# Tuning an antibody around a glutamate on a DUF2188 protein

One glutamate stood out on the target, a DUF2188 domain-containing protein from Bacillales. It lay in a loop just before a strand, and both chains of the starting antibody Fv reached it. All structures here, and all gains, losses and neutral effects, were computational estimates rather than measurements.

Target sequence: MKTFSVVPDANETSWYVKLEDVAPEEVYGSKDDALSAAEQMAKENTPSKVEIRDKDDNIQEEKRF

Starting design: VH: QVQLVQSGAEVKKPGSSVKVSCKASGGSVRDLVISWVRQAPGQGLEWMGWILPAFGTTNYAQKFQGRVIITADESSNTAYMELNSLKSEDTAVYYCAKDNSEPLNPGRYRLNGAFDIWGQGTMVTVSS VL: DIVLTQTPLSLPVSLGDQASISCRSSQSLVTYNGENRLHWYLQKPGQSPKLLIYKASNRFSGVPDRFSGSGSGTDFTLKISRVEAEDLGVYFCSQGGDFFRTTFGAGTKLELK

In silico complex, binder last:
Amino acid sequence: MKTFSVVPDANETSWYVKLEDVAPEEVYGSKDDALSAAEQMAKENTPSKVEIRDKDDNIQEEKRF
Amino acid sequence: QVQLVQSGAEVKKPGSSVKVSCKASGGSVRDLVISWVRQAPGQGLEWMGWILPAFGTTNYAQKFQGRVIITADESSNTAYMELNSLKSEDTAVYYCAKDNSEPLNPGRYRLNGAFDIWGQGTMVTVSS
Amino acid sequence: DIVLTQTPLSLPVSLGDQASISCRSSQSLVTYNGENRLHWYLQKPGQSPKLLIYKASNRFSGVPDRFSGSGSGTDFTLKISRVEAEDLGVYFCSQGGDFFRTTFGAGTKLELK
Repeated sequence: MKTFSVVPDANETSWYVKLEDVAPEEVYGSKDDALSAAEQMAKENTPSKVEIRDKDDNIQEEKRF
Repeated sequence: QVQLVQSGAEVKKPGSSVKVSCKASGGSVRDLVISWVRQAPGQGLEWMGWILPAFGTTNYAQKFQGRVIITADESSNTAYMELNSLKSEDTAVYYCAKDNSEPLNPGRYRLNGAFDIWGQGTMVTVSS
Repeated sequence: DIVLTQTPLSLPVSLGDQASISCRSSQSLVTYNGENRLHWYLQKPGQSPKLLIYKASNRFSGVPDRFSGSGSGTDFTLKISRVEAEDLGVYFCSQGGDFFRTTFGAGTKLELK
């Protein structure tokens, strides 16, 4: 199962989509844009899940695909 | 083509601050990802941080967290790096450099971490 | 932080020699799309660094084809097939894989014997 994470920067001004330990490629100006991208990646790579993390790296939400 | 031109050399005393400017031309600083990199005499390259003005995002190297402030001013098309509480070991040439980034749309950038355009460097000397 | 280890630190050559410089990363630099966030620069005395190779193997615009980059994951190599005088200087590798927080290798000085 592949895990995609939506992760904010320290100041919550941008967001990243991270696949497990793999380096992110893109930075997003909104959480919603990052989440939409993560869900699309997850749908293309089932079985998978998307985790939404806060600035302290705690899981806030989770969705399976 | 984007060009980056930096402010002139500075001589500073320990405990003071320096603010180096990096003026962009051939493009808007808002759309650039600008990193600051320094090099002490005879030493290697040391990354300090970057700014993406379009999102208001900064990211600092842990070593400089709390001492460095990176900003951009769209009206003057200029990025700035301010380093506080200067010590003699802060004597270095300071460079600004542009990431070879790709703006995909207003809310989304692909960053590469590769610096394709560099300013000419600003020598900052910290001595008593 | 991701540590980049360059070898050798000094590489004496004769003009026309082949030269090979290694950069090893403490962590994999592969992105989701299979690209490697490892880049190479040349710095000549008194000048700003100049980008040579980005994403492990892509020659930057204007860089002669005698320069080539290779490697994946943690082990990367820059090769110069025939060293010319303008190639002398210090070569740095860099990485952008840790949430785009850049680190540099210590540098390799390419110099005449």

Numbering runs sequentially along each chain. Binder residues are marked VH or VL, and unmarked residues belong to the target.

That glutamate was Glu25. CDR-L1 surrounded its side chain, while CDR-H3 formed backbone hydrogen bonds with Glu25, Val27 and Gly29. Each variant was built on the baseline, the best design so far, and compared with it.

## CDR-L1 and the CDR-H3 backbone

The first variant combined VH Y109G with VL Y32W. VH Tyr109 had made a backbone hydrogen bond with Val27, while VL Tyr32 had rested against Phe4 and Leu19 and hydrogen-bonded to Asn45. The pair appeared detrimental to predicted binding.

VH Gly109 kept the backbone bond. VL Trp32 lay against the same neighbours and gained a backbone bond to Glu25, but lost the bond to Asn45. VH Leu111 also lost its backbone bond to Glu25. Either glycine's flexibility or tryptophan's bulk may have unsettled CDR-H3.

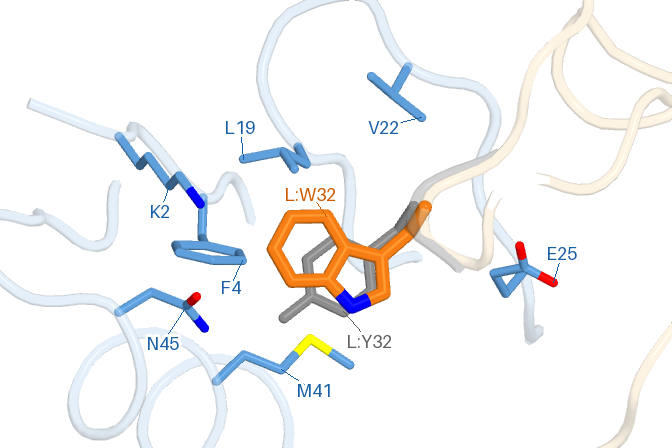
VL Y32W near Phe4, Leu19, Glu25 and Asn45, with the old side chain gray, the new one orange and target residues blue. Throughout, dashed lines are the polar contacts of just the one model drawn; the discussion ignores those that don't recur across predictions.

VH Y109W came alone, again replacing the tyrosine whose backbone bonded to Val27. No effect on affinity was expected, and the baseline stayed.

The bond survived, VH Arg110 gained a salt bridge with Glu25, and VL Phe100 reached Glu26 and Val27. Position 109 worked through its main chain, which probably made the two aromatic rings interchangeable.

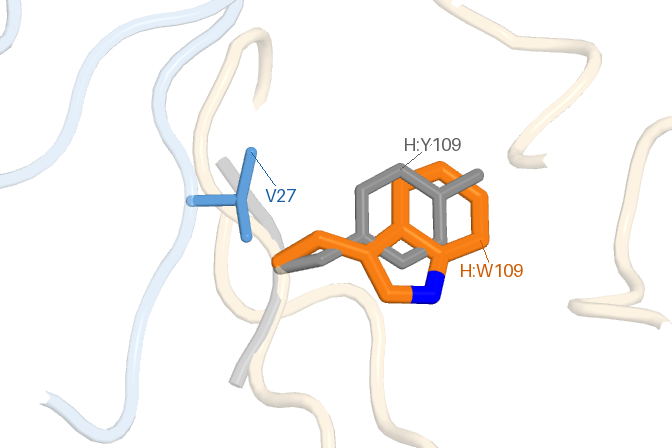
VH Y109W beside Val27.

VL T31G/Y32L changed adjacent residues. VL Thr31 had touched and hydrogen-bonded to Glu25, and VL Tyr32 had contacted Phe4, Leu19 and Asn45. The computed outcome against the baseline was a gain, and both edits were carried forward.

VL Gly31 only grazed Val22, Ala23 and Glu25, while VL Leu32 settled against Leu19, Val22 and Met41. VL Phe100 extended its contacts to Glu26 and Val27. A slimmer CDR-L1 may have let the light chain sit more comfortably, although neither edit could claim the credit alone.

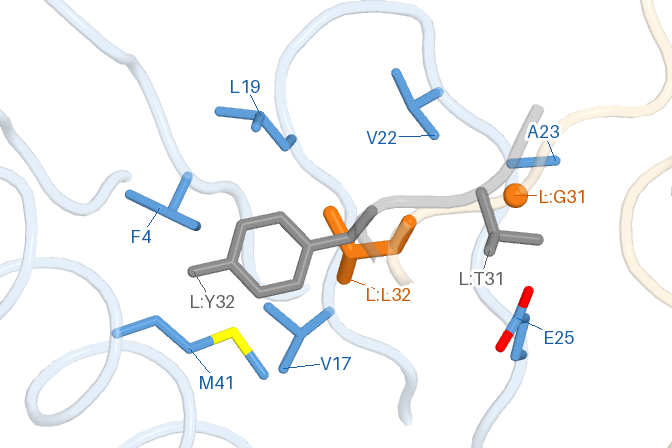
VL T31G/Y32L near Leu19, Val22, Ala23, Glu25 and Met41.

In VH L111V with VL E35K, the outgoing leucine had bonded through its backbone to Glu25 and leaned on Val27. The outgoing glutamate had sat close to the like charge of Glu25. The combination was predicted to be binding-neutral and was not adopted.

VH Val111 preserved both of leucine's interactions, while VL Lys35 found no lasting partner. Reversing a repulsive charge can help, but this lysine formed no salt bridge, and small opposing effects could have cancelled.

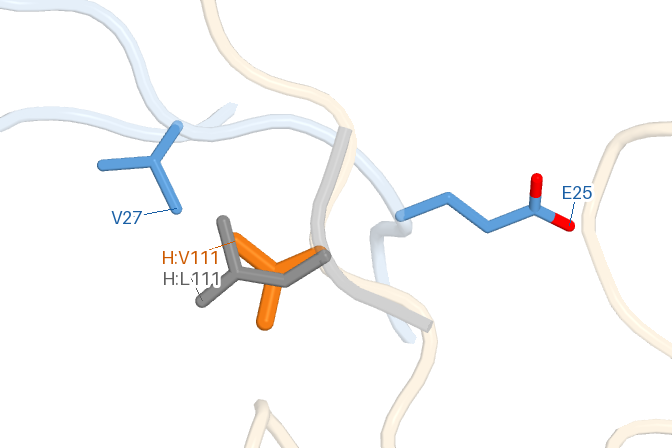
VH L111V with Glu25 and Val27.

## The flanks of the site

VH T57S was paired with VL L32D. VH Thr57, in CDR-H2, had hydrogen-bonded to Thr13 and Ser14, and VL Leu32 had lain against Leu19, Val22 and Met41. By the model's reckoning, this variant was a stronger binder, and it became the baseline.

VH Ser57 bonded to Thr13, including its backbone, while VL Asp32 merely brushed Val22. Serine retained the hydroxyl suited to this polar loop, and the hydrophobic contacts of VL position 32 seemed dispensable. The contacts did not explain the gain itself.

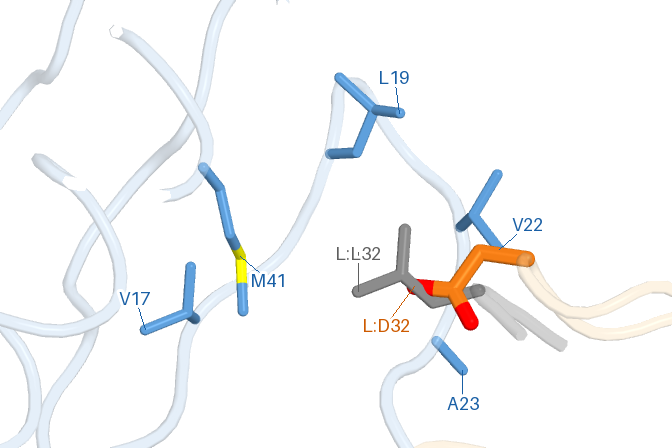
VL L32D near Leu19, Val22 and Met41.

VH G113N replaced a CDR-H3 glycine that had no persistent contact with the target. For this binder, the edit was modelled as binding-neutral and was left behind. The asparagine made no lasting contact either, so the position probably had room for a side chain but offered it no partner.

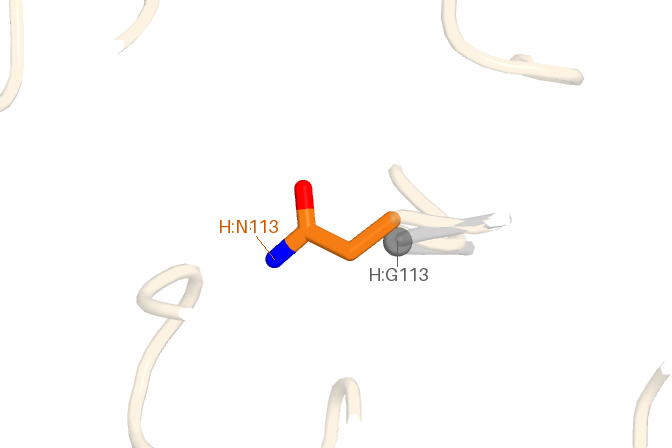
VH G113N, with no target residue close enough to be drawn.

VH T58V replaced a threonine in light contact with Asp9 and Asn11. It appeared detrimental to computed binding.

Valine skimmed those residues and Thr13, but neighbouring VH Ser57 lost a hydrogen bond to Thr13. New contacts from VH Arg108 and VH Arg110 to the target's glutamates did not compensate. Valine has threonine's shape with a methyl in place of the hydroxyl, so this polar edge likely preferred a polar neighbour.

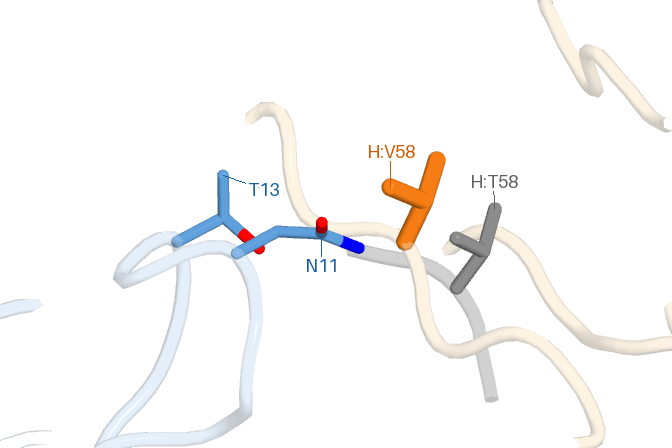
VH T58V near Asn11 and Thr13.

## Around the central strand

VH R110L with VL G97E replaced an arginine salt-bridged to Glu26 and a CDR-L3 glycine just within reach of Ala23. The expected effect on affinity was strongly detrimental.

The complex could not be modelled with confidence, so no new contacts could be assigned. Leucine could not pair with Glu26, and the glutamate added negative charge facing an acidic site. Either change might have been enough.

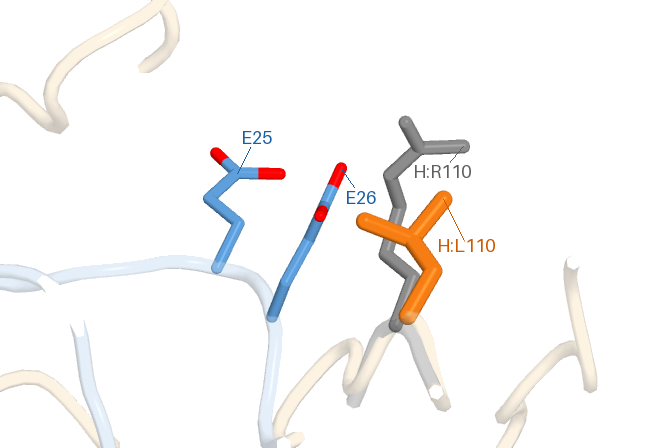
VH R110L with Glu25 and Glu26.

VH L52W with VL G97L enlarged two residues that had only grazed the target, at Val27 and Ala23 respectively. Relative to the baseline, the predicted outcome was a large loss.

Again, no reliable binding arrangement emerged. Light contact need not mean spare room, and either larger side chain may have crowded the interface. Both replacements of VL Gly97 had accompanied large losses, suggesting a need for glycine, though neither was tested alone.

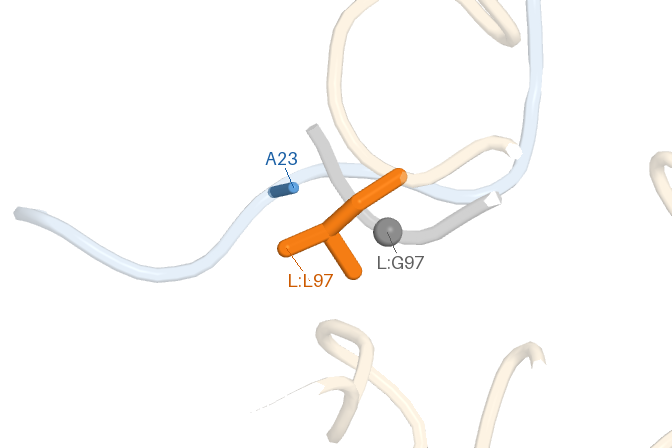
VL G97L beside Ala23.

VH G107N/R108N altered a glycine whose backbone bonded to Gly29 and an arginine that had paired with Glu26 and lain against Tyr28. This was a large loss for modelled binding.

VH Asn107 touched Asp33, on the target's helix, and the Gly29 bond disappeared. VH Asn108 kept the Tyr28 contact but offered Glu26 only a neutral hydrogen bond. Losing a backbone link and a charge pair together plausibly loosened the loop's grip.

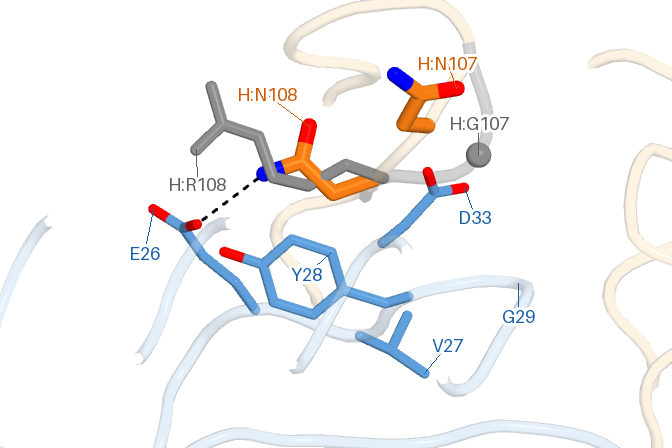
VH G107N/R108N with Glu26, Tyr28, Gly29 and Asp33.

VH F55N came with VL G31L. VH Phe55 had covered Val27, Tyr28 and Gly29, whereas VL Gly31 had scarcely reached Val22. The model judged this variant a far weaker binder than the baseline.

Its placement on the target was too uncertain for contacts to be read. A small polar amide was probably a poor substitute for a ring lying across the strand, and leucine may also have crowded CDR-L1.

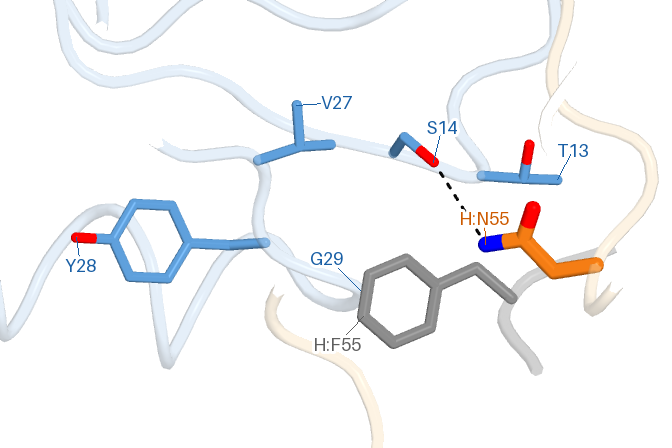
VH F55N near Val27, Tyr28 and Gly29.

## Along CDR-H3 and its neighbours

VH L111T replaced the leucine whose steady contact in this baseline was its backbone bond to Glu25. For this binder, the edit was predicted to hinder binding severely.

That bond remained, but VH Ser57 lost a hydrogen bond to Thr13 and VL Phe99 left Ala23, while VH Thr58 gained a bond to Asn11. The similarly shaped valine had been tolerated in an earlier pair, so threonine's polarity was the likelier problem. The contacts alone did not explain so large a drop.

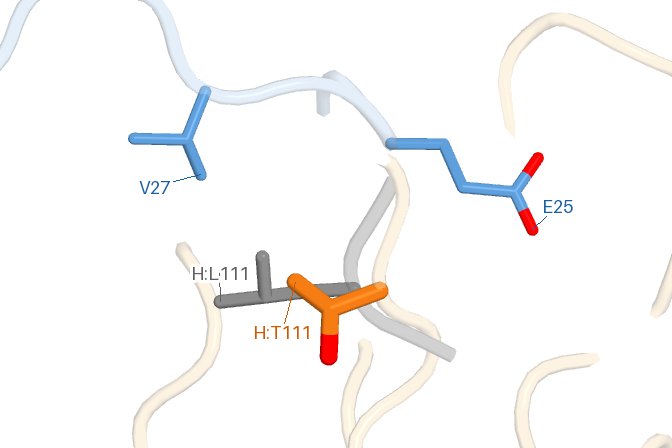
VH L111T with Glu25 and Val27.

VH P103R replaced a proline with no persistent target contact. It appeared beneficial to predicted binding and joined the baseline.

The arginine made no steady contact either, leaving the cause open. Its positive charge may have attracted the acidic target from a distance, or removing proline may have let CDR-H3 adopt a better shape.

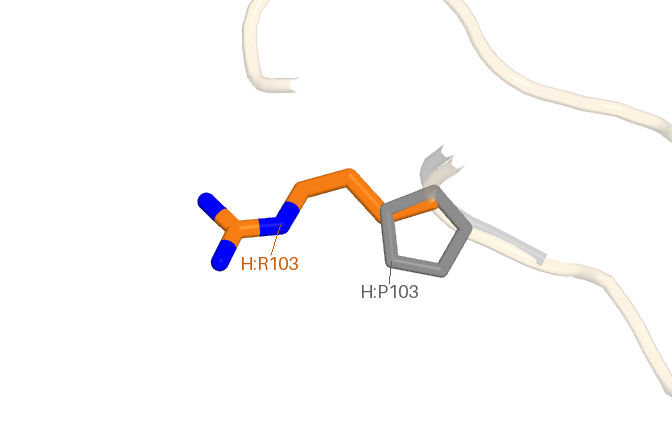
VH P103R, with no target residue near enough to be shown.

VH S57Y/G107R replaced the serine bonded to Thr13 and Ser14 and the glycine whose backbone bonded to Gly29. The computed effect on affinity was heavily detrimental.

Yet the new contacts looked rich. VH Tyr57 spread over Thr13, Ser14 and the stretch from Val27 to Gly29, and bonded to the target's backbone. VH Arg107 kept the Gly29 bond and formed a salt bridge with Asp33. However, VL Phe99 lost Lys18 and Ala23, and VL Phe100 lost Val27. The added bulk may have shifted the antibody at the expense of CDR-L3.

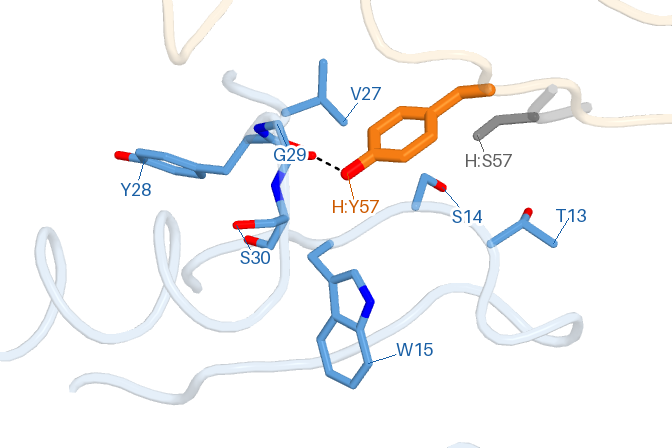
VH S57Y with Thr13, Ser14, Val27, Tyr28, Gly29 and Ser30.

VH G107A with VL E35F replaced the same Gly29-bonded glycine and the glutamate lying near Glu25. Against the baseline, the modelled outcome was a large loss.

VH Ala107 kept the backbone bond and touched Asp33, while VL Phe35 only brushed Glu25. VL Arg37 lost its salt bridge to Glu25, VL Asp32 came close to that like charge, and VH Ser57 lost a bond to Thr13. Every replacement of VH Gly107 had met Asp33 and accompanied a large loss, hinting at tight space, although each had a partner edit.

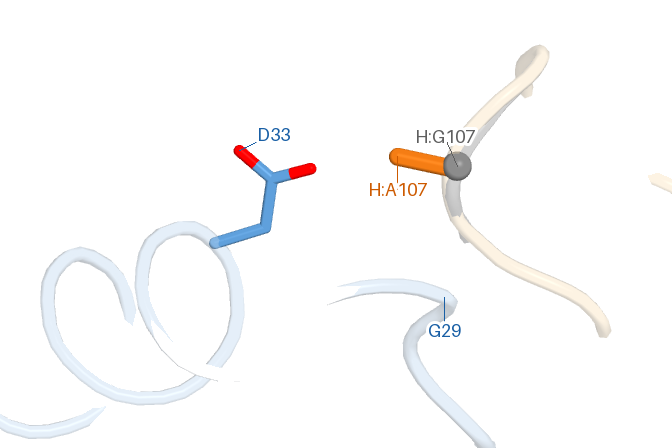
VH G107A with Gly29 and Asp33.

## What this target wants from a binder

The best design carried VH T57S/P103R and VL T31G/Y32D. Its interface was modelled with confidence, and its predicted binding was far better than that of the starting design.

Final design: VH: QVQLVQSGAEVKKPGSSVKVSCKASGGSVRDLVISWVRQAPGQGLEWMGWILPAFGSTNYAQKFQGRVIITADESSNTAYMELNSLKSEDTAVYYCAKDNSERLNPGRYRLNGAFDIWGQGTMVTVSS VL: DIVLTQTPLSLPVSLGDQASISCRSSQSLVGDNGENRLHWYLQKPGQSPKLLIYKASNRFSGVPDRFSGSGSGTDFTLKISRVEAEDLGVYFCSQGGDFFRTTFGAGTKLELK

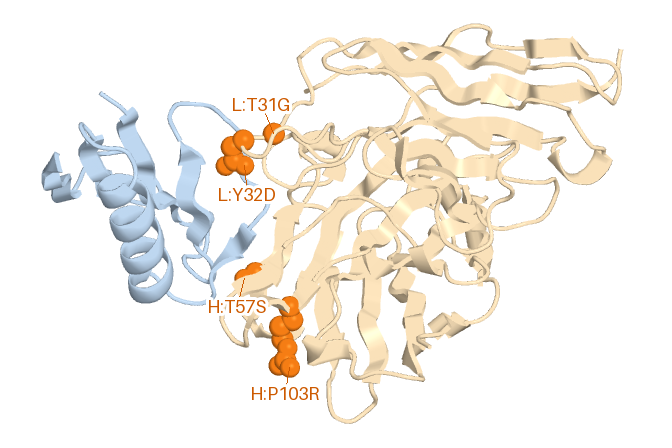
The whole final complex, with the target pale blue, the binder pale orange and the side chains that differ from the start as orange spheres.

The predictions favored positive charge around the acidic centre. VL Arg37 and VL Lys55 paired with Glu25, aided by a hydrogen bond from VL Asn33, while VH Arg108 and VH Arg110 paired with Glu26. The backbones of VH positions 107, 109 and 111 held Gly29, Val27 and Glu25, with glycine favored at 107, either tyrosine or tryptophan at 109, and a nonpolar side chain at 111.

Aromatic rings flanked this centre, with VH Phe55 across Val27 to Gly29, and VL Phe99 and VL Phe100 against Tyr16 and Pro24. At the edges, the predictions favored small hydroxyl-bearing residues at VH 57 and 58, compact residues at VL 31 and 32, and arginine over proline at VH 103.

They argued against polarity at VH 111 and valine at VH 58. Less certainly, because the edits came in pairs, they also argued against removing VH Phe55 or the arginines facing Glu26, and against adding bulk at VH 52, VH 57, VH 107 or VL 97, even where it brought new contacts.